# Side-chain replacements in a minibinder against acylphosphatase

Target, acylphosphatase: MRFVRVIVRGRVQGVGFRWFARSMAQEHDVSGWVRNRPDGSVEAELCGTADAVDAVLAALRRGPAGAHVRTVESEDATGTPSAGFEIRPTD

Starting binder: MKKALKEFRKLVEKVEDEKIKKLLFEAADAIENGEKERVVRLMTSINKEIGRVRAENGDEKLSEYLHRSGTFDLLDKLVDEFLREQERKAAAAQ

Computed backbone of the complex, before any changes:
Amino acid sequence: MRFVRVIVRGRVQGVGFRWFARSMAQEHDVSGWVRNRPDGSVEAELCGTADAVDAVLAALRRGPAGAHVRTVESEDATGTPSAGFEIRPTD
Amino acid sequence: MKKALKEFRKLVEKVEDEKIKKLLFEAADAIENGEKERVVRLMTSINKEIGRVRAENGDEKLSEYLHRSGTFDLLDKLVDEFLREQERKAAAAQ
């Protein structure tokens, strides 16, 4: 199981990114959450098998239609896995 | 939220794709009626349909309108407010 914290930068808010991320996470059985940050970035936490997390990360680098993803930074994290994948409000 | 929903609906009226327009109106209705799971489904459907229109039409006019008009920004703000309201209702029910 991999547990990663992710920061996505670019034109990534106001483009349906949080819902795209949830759809990809559900497709690959990845748990965690996603939220918009006040600085314009999108933050996520991904937990799943290494292959599933890598698939979701690849999808986030592409982004949904309308997005322009400049960078996706990820780092290993620790914590308690969430049940399912949650969209959180901007914080 | 009522004022923002009214403004959002006015922006949606100018959307030139009928299917996307219908989905955006349905999203406004779902937000107004507190239908959390429907909001989530509709947001996913809206994103997929924008991708379809881009692929079929070969241009980005619809996507540019939604961004430049502030329609997507307003939708994001409405959903943020909606999710916070849903969290408050869940907490109050416990």

All structures and the effects of all sequence changes are computed predictions, not measurements.

## Round 1: D73Q

Problem. Binder D73 lies in helix 5. The starting design cannot be placed reliably on the target, so its contacts are unknown. True or false: with D73Q, predicted binding falls below that of the starting design.

Solution. False; it is predicted to bind about as well. The variant's placement is also uncertain, so contacts offer no explanation. The starting design stays.

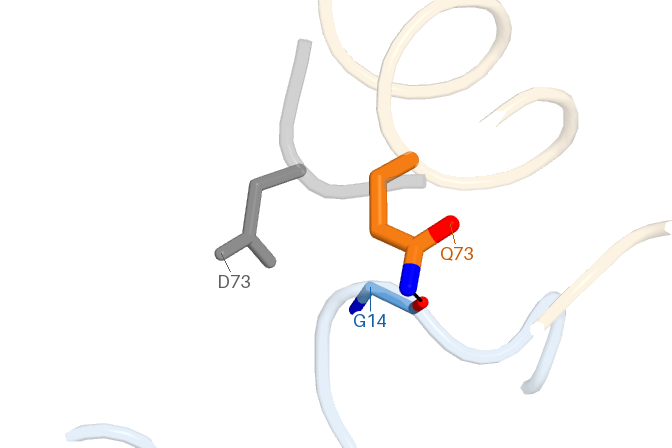
D73Q, with the old side chain in gray, the new one in orange and target G14 in blue. Only one of the repeated predictions is pictured each time, with dashes for its possible hydrogen bonds; the text follows the consensus of the predictions, so the two can differ.

## Round 2: E87Q

Problem. Binder E87 sits late in helix 5, with no known partner. Is E87Q, which removes its charge, harmful or helpful to predicted binding?

Solution. Neither, apparently. No dependable contacts emerge, and the charge seems to matter little in this background. The replacement is not kept.

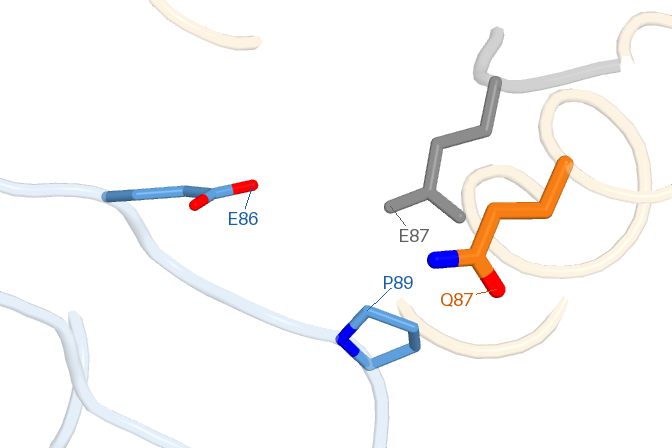
E87Q, shown with target E86 and P89.

## Round 3: E87N

Problem. Suppose you are considering ordering E87N, which puts a shorter amide at the same binder position. Is it expected to bind better or worse than the starting design?

Solution. Neither; the prediction is about the same. N87 only grazes target P89, probably too lightly to matter, and E87 stays.

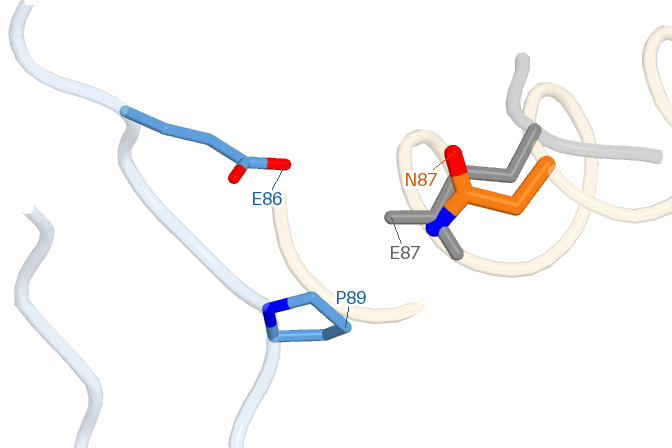
E87N, shown with target E86 and P89.

## Round 4: L83K

Problem. Binder L83 is a hydrophobic residue in helix 5 whose contacts are still unresolved. If the binder carried L83K, would its predicted binding get stronger?

Solution. No, it is predicted to weaken. Lysine may be a poor substitute for leucine's nonpolar surface, but without a trustworthy placement that is a guess. L83 stays.

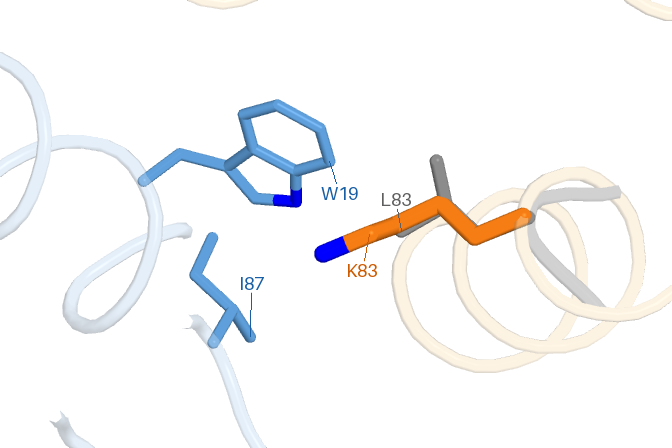
L83K with target W19 and I87, the old binder superimposed on the new pose.

## Round 5: D80N

Problem. Binder D80, in helix 5, also has no assignable partners yet. Does D80N, which keeps its shape but removes its charge, improve modelled complementarity with the target?

Solution. No, predicted binding worsens. This suggests that the carboxylate matters, although the complex is too uncertain to show why. D80 stays.

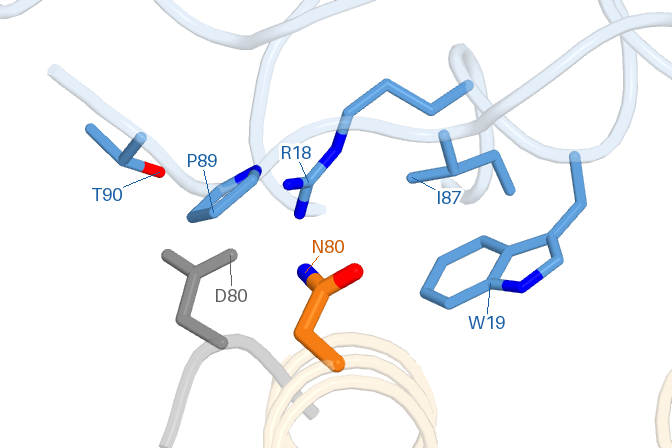
D80N, shown with target R18, W19, I87, P89 and T90.

## Round 6: E87A

Problem. E87A trims binder E87, still without known contacts in helix 5, to a methyl group. Is this variant predicted to outperform the starting design at binding?

Solution. No, they are predicted to perform alike, and placement remains unclear. With glutamine, asparagine and alanine all tolerated, this side chain appears to contribute little here. The starting design stays.

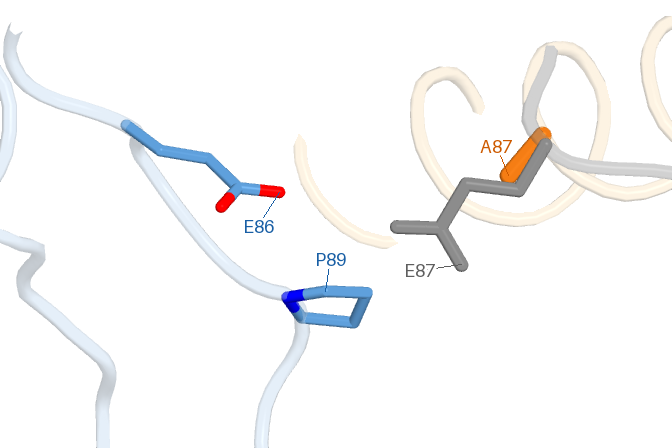
E87A, shown with target E86 and P89.

## Round 7: F72M

Problem. Binder F72 is an aromatic residue in helix 5 with no established target partner. True or false: with the more flexible methionine of F72M, predicted binding falls below that of the starting design.

Solution. False; it is predicted to bind better. The binder now takes a defined position, yet M72 makes no consistent contact with the target. The benefit may be indirect, perhaps through how the binder's helices pack together. F72M is carried forward.

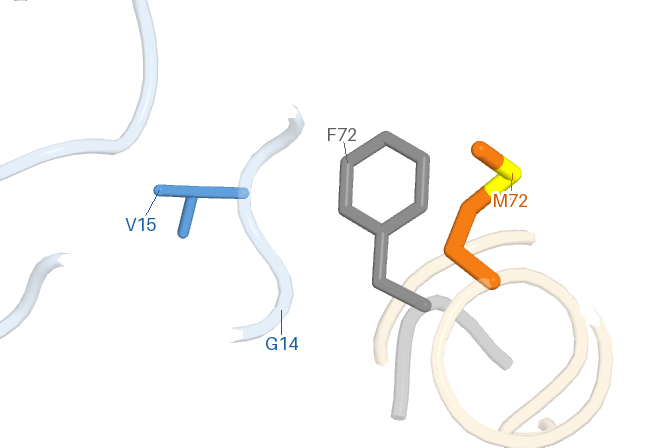
F72M, shown with target G14 and V15.

## Round 8: D80Q

Problem. In the best design so far, binder D80 forms a salt bridge with target R18 and hydrogen bonds to the side chain and backbone of T90. Is D80Q harmful or helpful to predicted binding?

Solution. Very harmful, apparently, and the binder can no longer be placed reliably. Neither glutamine nor the asparagine tried earlier can form a salt bridge, so both results point to a need for negative charge beside target R18. D80 stays.

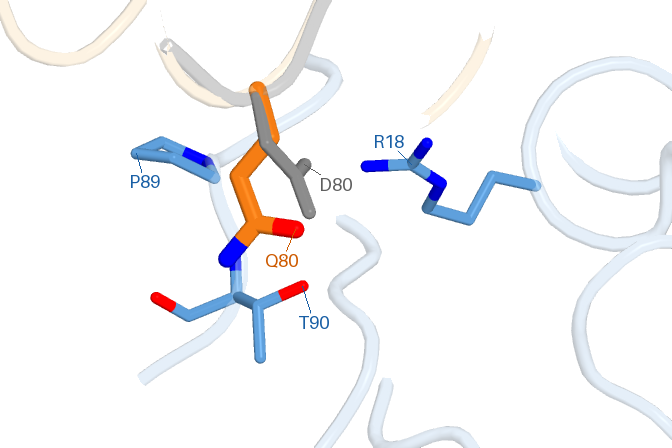
D80Q with target R18, P89 and T90, the variant superimposed on the earlier design's pose.

## Round 9: R54E

Problem. Binder R54, in helix 3, rests against target A65. If you ordered the charge reversal R54E, should you expect better or worse binding than the best design so far?

Solution. Better; predicted binding improves. E54 only brushes target A65 and G66. Elsewhere, binder E64 gains a salt bridge with target R11, and binder D80 settles against P89 and T90, while binder T44 loses a hydrogen bond to R22. The gain may come from a shift in how the whole binder sits. R54E is carried forward.

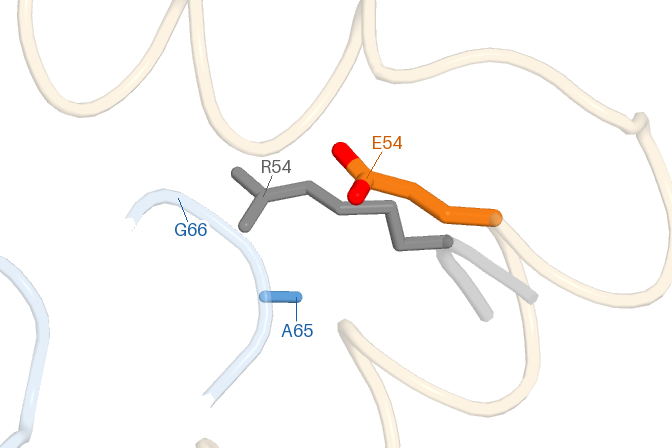
R54E, shown with target A65 and G66.

## Round 10: V40N

Problem. Binder V40, in helix 3, lies against target W19. If the binder carried the polar replacement V40N, would its predicted binding get stronger?

Solution. Yes, it is predicted to strengthen. N40 still lies against target W19, adds a hydrogen bond to it and also contacts R22. Tryptophan has a ring NH as well as a broad nonpolar face, so a small amide probably complements it in a way valine cannot. V40N is carried forward.

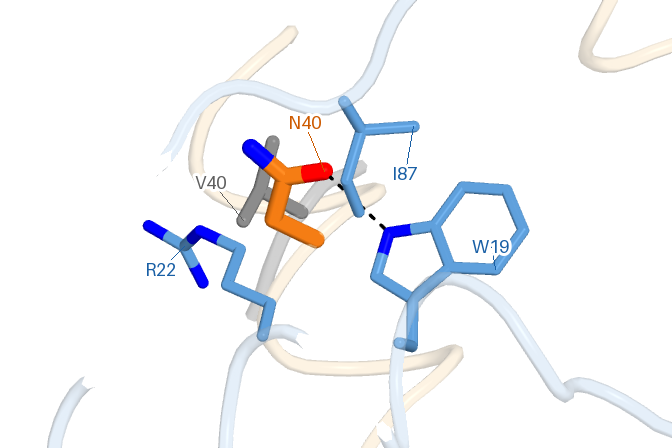
V40N, shown with target W19, R22 and I87.

## Round 11: D76Y

Problem. Binder D76, in helix 5, touches target G14, hydrogen bonds to its backbone and to N36, and forms a salt bridge with R18. Does D76Y improve modelled complementarity?

Solution. No, predicted binding worsens. Y76 lies against target G14, G16 and W19 and hydrogen bonds to the G16 backbone, while binder N47 loses its hold on G16 and binder E64 its bridge to R11. New salt bridges join binder K36 to target E86 and binder E37 to target R22, but they apparently cannot make up for the lost polar network. D76 stays.

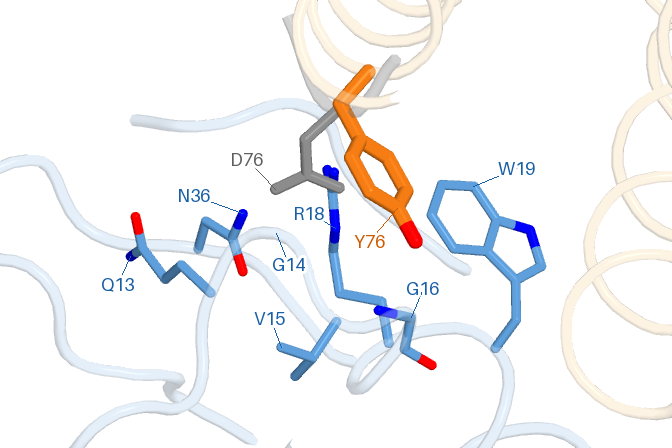
D76Y, shown with target residues including G14, G16, R18, W19 and N36.

## Round 12: S63L

Problem. Binder S63, in helix 4, makes only glancing contact with target A65 and G66. Is S63L predicted to outperform the best design so far at binding?

Solution. No, it is predicted to underperform by a wide margin. L63 finds no lasting target contact, binder E64 loses its bridge to R11, and binder D76 loses its hydrogen bond to the G14 backbone. The bulkier leucine may force the binder into a less favorable position. S63 stays.

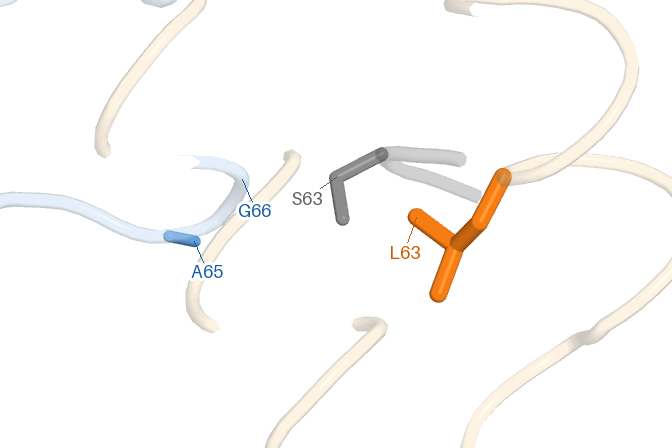
S63L, shown with target A65 and G66.

## Round 13: M43W

Problem. Binder M43, in helix 3, nestles against target W19. True or false: with M43W, predicted binding no longer matches that of the best design so far.

Solution. True; it is predicted to bind far less well. W43 touches target W19 and also G16, but binder N47 loses its packing against G16. The rigid ring probably crowds a space that flexible methionine fits. M43 stays.

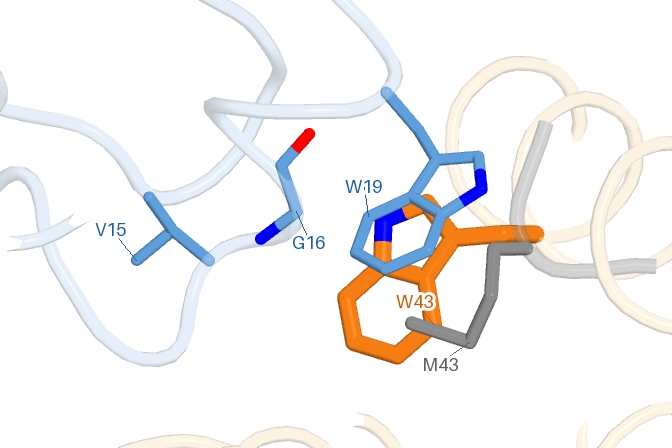
M43W, shown with target V15, G16 and W19.

## Round 14: N47D

Problem. Binder N47, in helix 3, sits against target G16 and hydrogen bonds to its backbone. Is N47D harmful or helpful to predicted binding?

Solution. Harmful, apparently. D47 leaves G16 and merely skims target F20, P64 and A65. Aspartate has nearly the same shape, so the likely cause is the loss of the amide's hydrogen bond donor or the cost of charge beside a largely nonpolar patch. N47 stays.

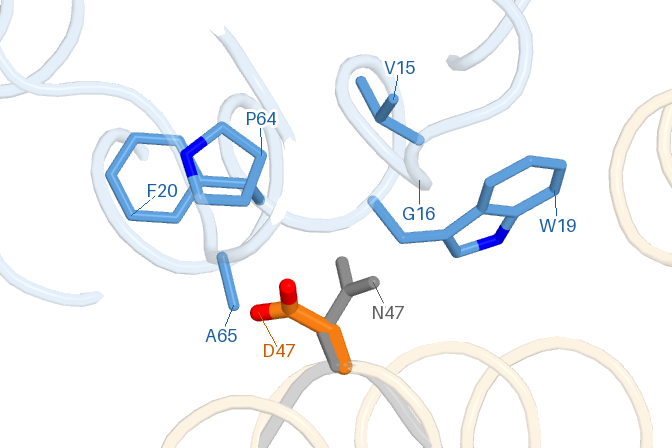
N47D, shown with target residues including G16, F20, P64 and A65.

## Round 15: H67E

Problem. Binder H67, in helix 4, leans on target R11. Before ordering H67E, would you expect it to bind better or worse than the best design so far?

Solution. Worse; predicted binding drops sharply. E67 still touches target R11 and forms a salt bridge with it, but binder E64 loses its own. The bridge therefore only moves, and the neighboring glutamates may repel each other. These contacts do not fully explain so large a drop. H67 stays.

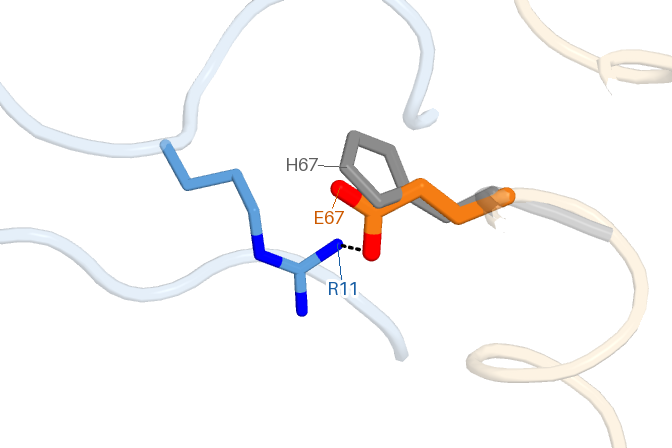
H67E, shown with target R11.

## Round 16: I50Q

Problem. Binder I50, in helix 3, just reaches target A65. If the binder carried I50Q, would its predicted binding get stronger?

Solution. No, it is predicted to stay about the same. Q50 makes a similarly faint contact with A65, suggesting that polarity matters little at this position. I50 stays.

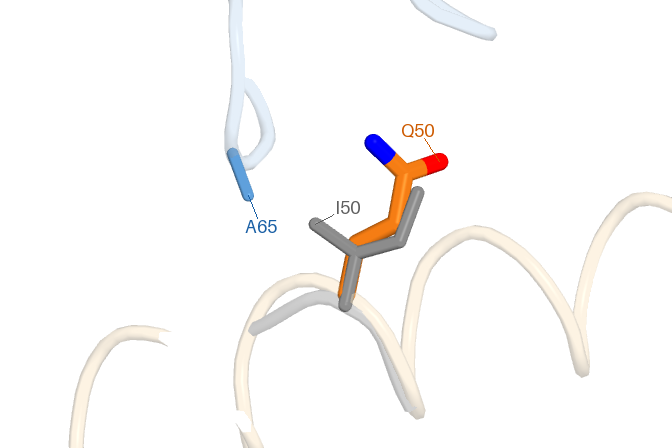
I50Q, shown with target A65.

## Round 17: V79A

Problem. Binder V79, in helix 5, sits against target W19. Does the smaller side chain of V79A improve modelled complementarity?

Solution. Yes, predicted binding improves. A79 still touches W19. Binder H67 gains a hydrogen bond to target R11, the backbone of binder D76 gains one to R18, and binder E87 is no longer close to the like-charged target E86. Removing bulk probably lets helix 5 settle more comfortably against the tryptophan. V79A is kept.

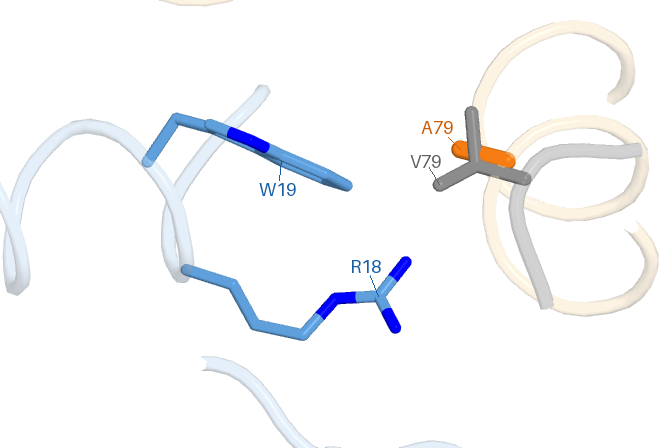
V79A, shown with target R18 and W19.

## V40N, R54E, F72M and V79A together

The best design overall carries these four replacements. Its predicted binding is far better than that of the starting design, and its interface is modelled with confidence.

Final binder: MKKALKEFRKLVEKVEDEKIKKLLFEAADAIENGEKERVNRLMTSINKEIGRVEAENGDEKLSEYLHRSGTMDLLDKLADEFLREQERKAAAAQ

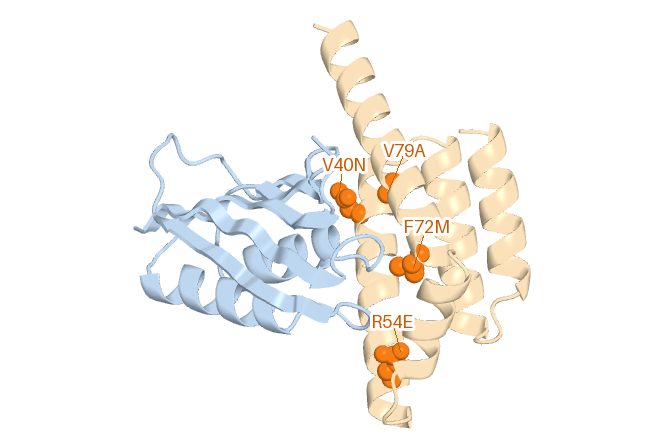
The final complex, with the target in pale blue, the binder in pale orange and side chains that differ from the start as orange spheres.

## What this target wants from a binder

The predictions favor aspartates at binder positions 76 and 80. Both pair with target R18, while D76 also hydrogen bonds to G14 and N36, and D80 to T90. Further along helix 5, binder L83, R84 and E87 rest against target P89. Leucine is preferred to lysine at 83, whereas 87 appears tolerant, though both were varied only in the starting design.

Around target W19 and G16, modest size is favored: asparagine at binder positions 40 and 47 for hydrogen bonding, flexible methionine at 43 and alanine at 79. Target R11 is best served by binder E64 together with H67. Methionine at 72 and glutamate at 54 are also favored, probably for indirect reasons, while position 50 accepts isoleucine or glutamine.

The predictions argue against large aromatics at binder positions 43 and 76, leucine in place of the small S63, neutral amides at 80, and acidic residues at 47 and 67. On this surface, a new contact is a poor trade when it displaces an existing hydrogen bond or salt bridge.